Student: The target is the CRISPR system Cms protein Csm2 from Desulfobacterales, possibly just one domain of it.

Target sequence: MNFWKDKEKGHVNAELFSKEAERMAEKLGNEGKNFKGKIDKNKSSQIRKFYDELVRLADEVRHAPERWPLIEPRVHMLVAKAAYASGRGLVSDGFRGFIQDGATSVSNPEELQIWKDYFESIIGFFKMKYPKD

Starting minibinder: MTEEEYMREFMRLWRKFKRLFRKLRRKRREGASSSEIEKIKKKIEKVAEKLAKLFAEHDGLEEAAKFFYQFAIQAANSDDFDEDFIDFLFDDD

Co-folded model of the target and the binder:
């Protein structure tokens, strides 16, 4: 997961919020469809649970950046939760992989904020494509 | 180990991890002794270690395995650990 266009200058990779987010939303929809073409895995109610928790973690570290060493392990616990949800058939392997890639790519509070915004963009495109899942 | 055997073992360990955390929270509310609390913490640590090893073997996520263990220690050692995060983590639905 590439957060930066230019890390040294603090320039965020803006394609995360457009091209990349749309591609991920399409991937999650395709993986989530059953044989009838209806979303069965990756329902917005399931993927939003992860997003809402990522928002809480991002908000906590934004308010108190010195707490990053205490928050970072919780970011990685999202990986375990996604594996559990995958094992229960609630999310696709692509969603589990997205959570894993995000958690392993984030190394500081700023990157956690970028990941949160990327995930928000994915949900936006997903909801646009599957408004009644 | 097959993917099915891996997932079965992961689900088994995860359910044990969840049960131990629920027990720890209950025993703290009941005012259980430091000795009893410490025994539950050690059991949590052991299960977290097994889960971390399972992650490392399956996905090659050694850093995720490390952070999972760090989480378990942080959560087990704090009486006021974020209950909303714990509820998120162990919510079945």
């Amino acid at each position: 997961m590439n957060f930066w266009k230019d890390k040294e200058k603090g320039h965020v990779n803006a394609e995360l919020f457009s091209k990349e987010a749309e591609r991920m939303a399409e991937k999650l929809g395709n993986e989530g469809k059953n044989f009838k073409g209806k979303i069965d895995k990756n329902k917005s109610s399931q993927i939003r649970k992860f997003y809402d928790e990522l928002v809480r973690l991002a908000d906590e570290v934004r308010h108190a950046p010195e707490r990053w060493p205490l928050i970072e392990p919780r970011v990685h616990m999202l990986v375990a939760k996604a594996a559990y949800a995958s094992g229960r058939g609630l999310v696709s392997d692509g969603f589990r992989g997205f959570i894993q890639d995000g958690a392993t790519s984030v190394s500081n509070p700023e990157e956690l904020q970028i990941w949160k915004d990327y995930f928000e963009s994915i949900i936006g495109f997903f909801k646009m494509k599957y408004p009644k899942d | 180990m097959t993917e099915e055997e891996y997932m079965r073992e992961f689900m088994r360990l995860w359910r044990k991890f969840k049960r131990l955390f629920r027990k720890l929270r209950r025993k703290r509310r009941e005012g259980a002794s430091s000795s009893e609390i410490e025994k539950i913490k050690k059991k949590i640590e052991k299960v977290a270690e097994k889960l971390a090893k399972l992650f490392a073997e399956h996905d090659g996520l050694e850093e995720a395995a490390k952070f999972f263990y760090q989480f378990a220690i942080q959560a087990a050692n704090s009486d006021d650990f974020d209950e909303d995060f714990i509820d998120f983590l162990f919510d079945d639905d």

All structures and binding changes here are a computational model's predictions, not experimental observations.

What does D59->Y do? The binder's D59, in helix 2, only grazes the target's Q100.

Tutor: It gives a predicted gain and becomes the current lead. Y59 rests against the target's R96, probably because a broad ring can reach and cover an arginine side chain where a short aspartate cannot.

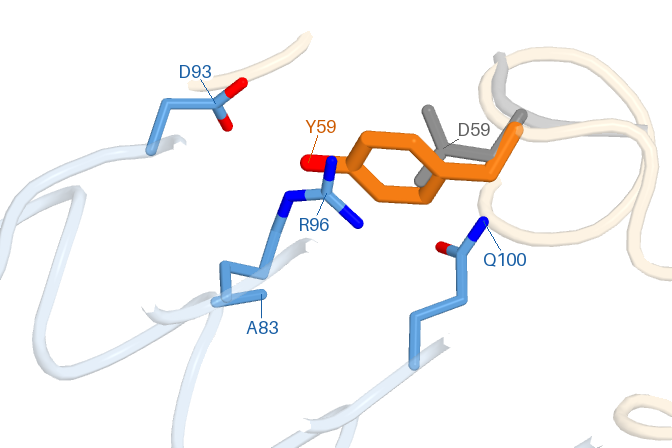
D59->Y near A83, D93, R96 and Q100, with the old side chain gray, the new one orange and target residues blue. Dashes in these pictures mark polar contacts in a single prediction; the text goes by what most predictions agree on, which may be fewer bonds.

Student: What about Q74->K + F88->R? The binder's Q74 touches the target's L70, while F88, in helix 4, nestles among F50, E53, L78 and K81.

Tutor: That candidate scores far below the current lead. K74 makes little contact. R88 forms a salt bridge with the target's E53, but leaves F50 and L78 and sits near the positive R56. Lost hydrophobic packing may explain it, though neither edit is tested alone.

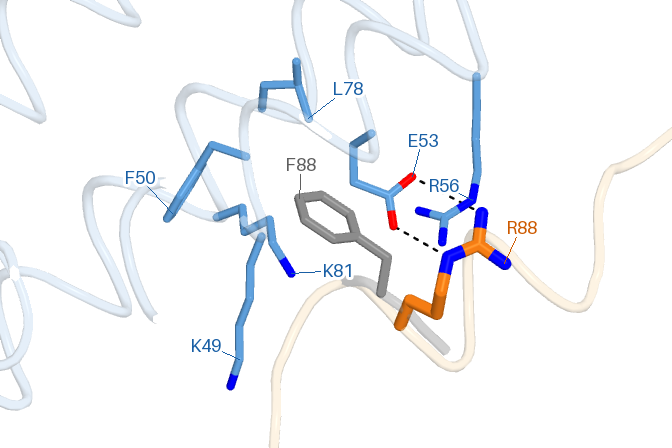
F88->R with target residues F50, E53, R56, L78 and K81.

Student: And Y59->R + F81->W + L89->D? Y59 lies on the target's R96, the loop residue F81 on R74, and L89 on M77, with a backbone hydrogen bond to K81.

Tutor: The predicted loss is large, and the binder has no reliable placement. Arginine beside R96 or aspartate against the oily M77 could be unfavorable, but the causes cannot be separated.

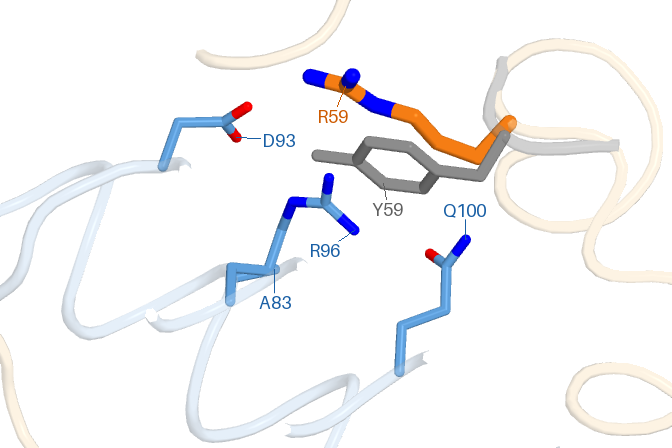
Y59->R overlaid on the earlier design's pose, near target residues R96 and Q100.

Student: How does F67->M + Q74->Y + L89->F fare? In helix 3, F67 covers the target's E72, P73 and H76, and Q74 meets L70. L89 sits on M77.

Tutor: It is expected to be a much weaker binder. Its position on the target is uncertain, so there are no dependable contacts to explain why.

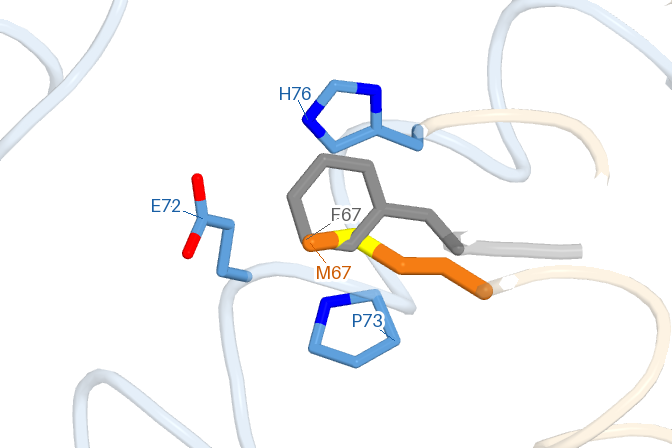
F67->M with target residues E72, P73 and H76.

Student: What if Y59->E replaces the ring lying on the target's R96?

Tutor: It scores below the current lead. Despite its opposite charge, E59 holds no steady contact with R96 or any other target residue. That suggests this spot rewards packing more than negative charge.

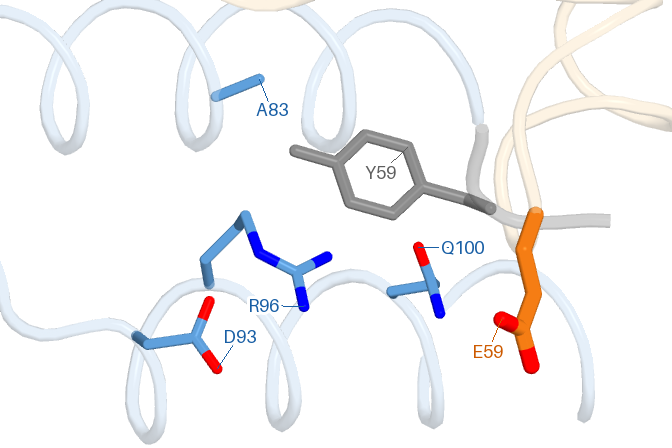
Y59->E near target residues A83, D93, R96 and Q100.

Student: In helix 1, F10 packs against the target's A80, A83 and Y84. What follows from F10->M?

Tutor: A predicted loss. M10 keeps A83 and Y84 but misses A80. Alanines leave room for a bulky partner, and a slender methionine probably fills it less well.

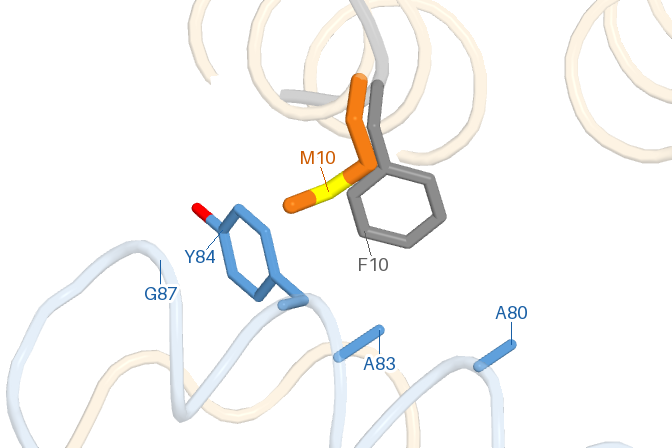
F10->M with target residues A80, A83, Y84 and G87.

Student: And F10->V, at that same patch?

Tutor: The predicted loss is large. V10 has no lasting target contact, and several contacts elsewhere disappear. Phenylalanine, methionine and valine are all hydrophobic, so size and reach seem to set their order.

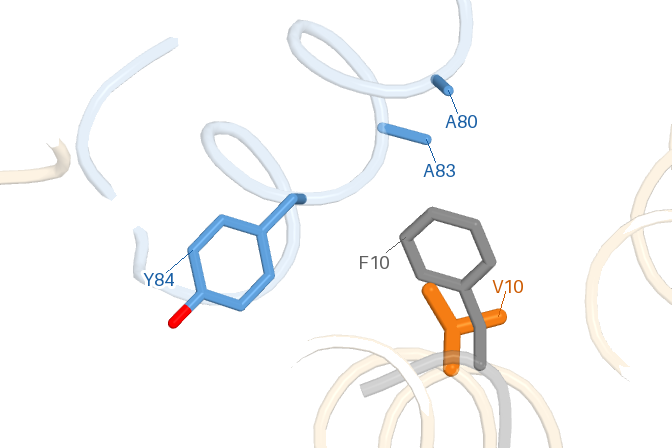
F10->V with target residues A80, A83 and Y84.

Student: What about F81->L, where the loop's phenylalanine leans on the target's R74?

Tutor: It scores about level with the current lead and is not kept. L81 loses steady contact, and the binder's D82 loses a salt bridge to R56, so both interactions appear dispensable here.

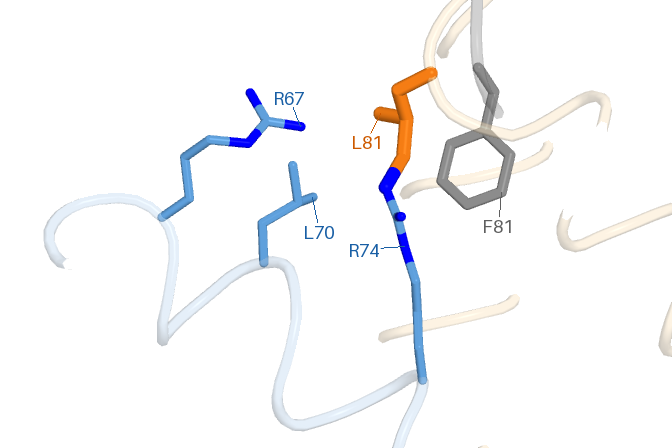
F81->L near target residues R67, L70 and R74.

Student: How about D82->N + F85->L? The loop's D82 forms salt bridges with the target's R56 and R74, though it is near the negative E60. F85, in helix 4, contacts E53, L57, R74 and M77.

Tutor: This candidate is expected to be a far weaker binder. Neutral N82 makes no salt bridges, and L85 no longer reaches L57 or M77. Lost charge pairing, lost packing or both could be responsible.

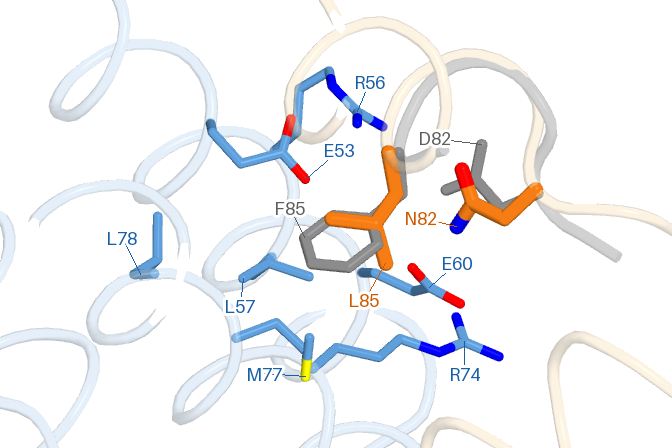
F85->L + D82->N with target residues E53, R56, L57, R74 and M77.

Student: What comes of M11->D + K39->E + L61->N? M11, in helix 1, touches the target's Y84, G87 and R88. K39, in helix 2, has no steady contact, and the loop's L61 meets Q100.

Tutor: The candidate scores above the current lead and replaces it. D11 only brushes Y84, E39 stays off the target, and N61 still meets Q100. The binder's E63 gains contacts with H76 and T104, and W14 with K81. Those shifts may help, but no single edit can take the credit.

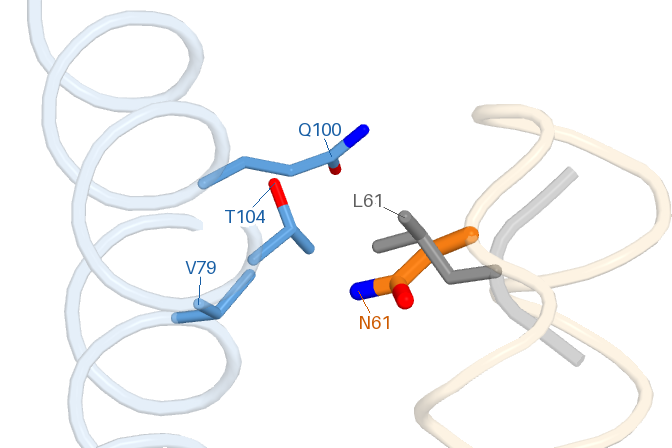
L61->N with target residues V79, Q100 and T104.

Student: And D80->E, at a binder loop position with no steady target contact?

Tutor: Predicted binding is essentially unchanged, so D80 stays. E80 touches the target's L70 and makes a backbone hydrogen bond with R74, while the binder's W14 loses K81. New contacts need not add up to a gain.

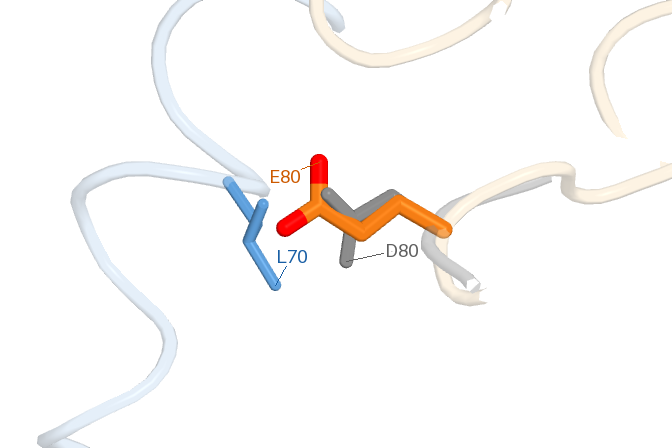
D80->E beside target residue L70.

Student: A64, in helix 3, also lacks steady contact. What does A64->V do?

Tutor: It brings a predicted loss. V64 reaches the target's H76 and V79, but the binder's E63 loses H76 and T104, and F55 loses A80. The branched side chain may crowd its neighbors out of place.

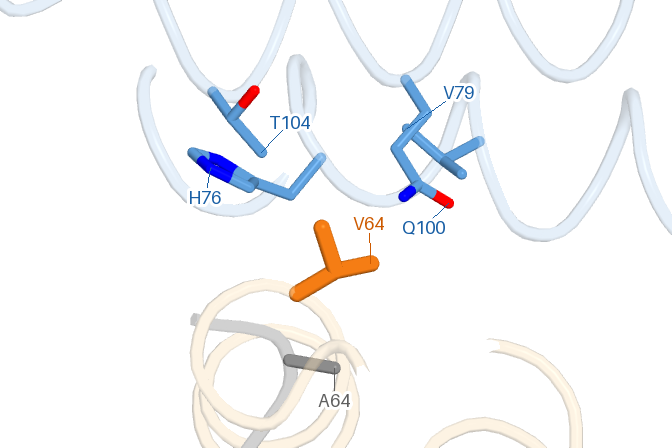
A64->V with target residues H76, V79, Q100 and T104.

Student: What about Y59->N + D82->E? Y59 now touches the target's A83 and R96, and D82 pairs with R74.

Tutor: That scores well below the current lead. Neither new residue holds a steady contact, even though E82 keeps the negative charge. Losing the ring fits the earlier results at 59, but the longer acid's share is unknown.

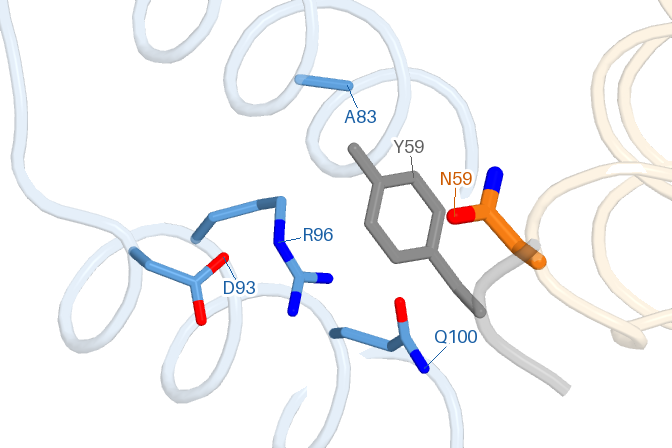
Y59->N near target residues A83, D93, R96 and Q100.

Student: How does M7->K + F55->L fare? M7, in helix 1, lies on the target's G87, and F55, in helix 2, on V79, A80 and A83.

Tutor: It is expected to be a stronger binder and becomes the current lead. K7 keeps G87, while L55 only skims its three partners. The binder's F10 regains A80, F17 reaches M77, and Q74 hydrogen-bonds to the backbone of L70. A smaller residue at 55 might let the helices settle closer, though its effect is not isolated.

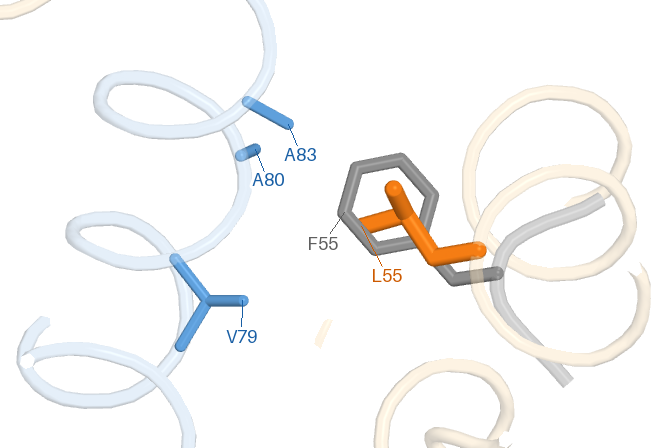
F55->L with target residues V79, A80 and A83.

Student: And D11->E, where the aspartate just brushes the target's Y84?

Tutor: There is no clear predicted change, and D11 stays. E11 touches Y84 just as lightly, so the extra length seems to offer nothing.

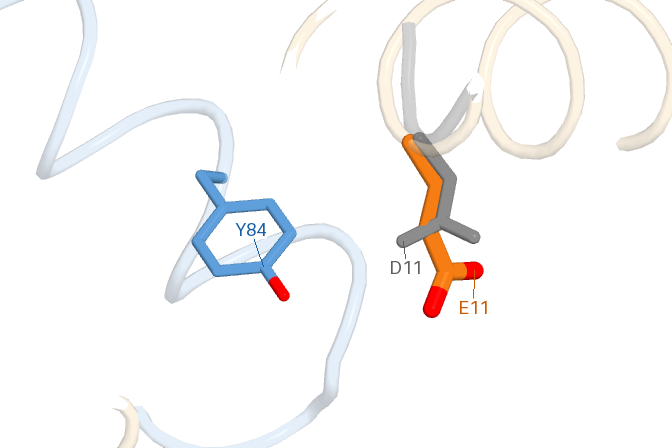
D11->E beside target residue Y84.

Student: What about D80->Y + D84->W + F85->K? D80 now touches the target's L70, with a backbone hydrogen bond to R74. D84, in helix 4, grazes R56, and F85 contacts E53, L57, R74 and M77.

Tutor: The result is a large predicted loss, with no trustworthy binding arrangement. Lysine would put a charge against hydrophobic L57 and M77, near positive R74, but the two new rings might also contribute.

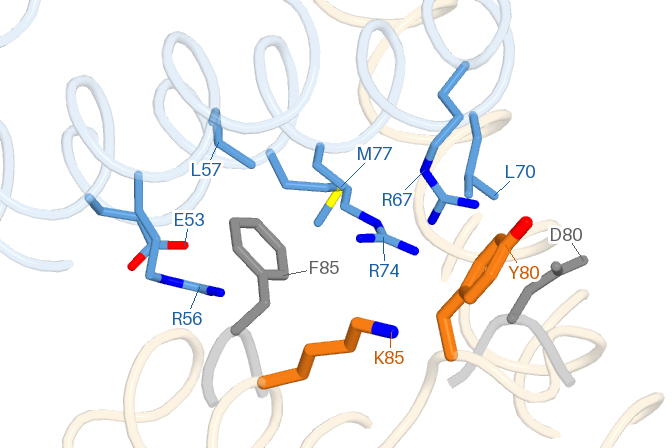
F85->K + D80->Y overlaid on the earlier design's pose, near target residues E53, L57, L70, R74 and M77.

Student: Which design comes out best overall?

Tutor: The one carrying M7->K + M11->D + K39->E + F55->L + D59->Y + L61->N. It scores far above the start, with a confidently predicted interface.

Final sequence: MTEEEYKREFDRLWRKFKRLFRKLRRKRREGASSSEIEEIKKKIEKVAEKLAKLLAEHYGNEEAAKFFYQFAIQAANSDDFDEDFIDFLFDDD

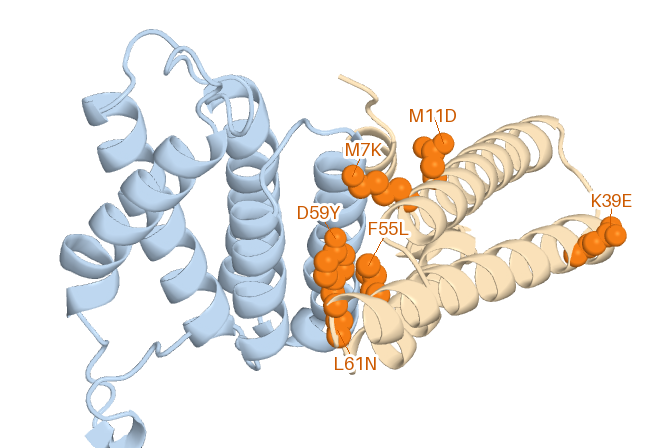
The final complex, with the target pale blue, the binder pale orange and side chains that differ from the start as orange spheres.

Student: So what does this target want from a binder?

Tutor: The predictions favor large aromatic side chains against its helices. Single edits support phenylalanine at binder position 10, over A80, A83 and Y84, and tyrosine at 59, against R96. The modelled interface also rests on W14 beside the target's Y84, F67 on P73 and H76, F88 on F50 and L78, and F17, F68, F71, F85 and L89 around M77, though these are not tested individually.

The binder's D82 pairs with R56 and R74, and D91 with K49, so short acids appear to suit those spots. Position 11 accepts either acid, and 81 tolerates leucine.

The predictions argue against shrinking F10, putting an acid at 59 or enlarging A64 to valine. Less certainly, since the evidence comes from combined edits, they discourage replacing D82 or putting charges at the hydrophobic positions 85, 88 and 89.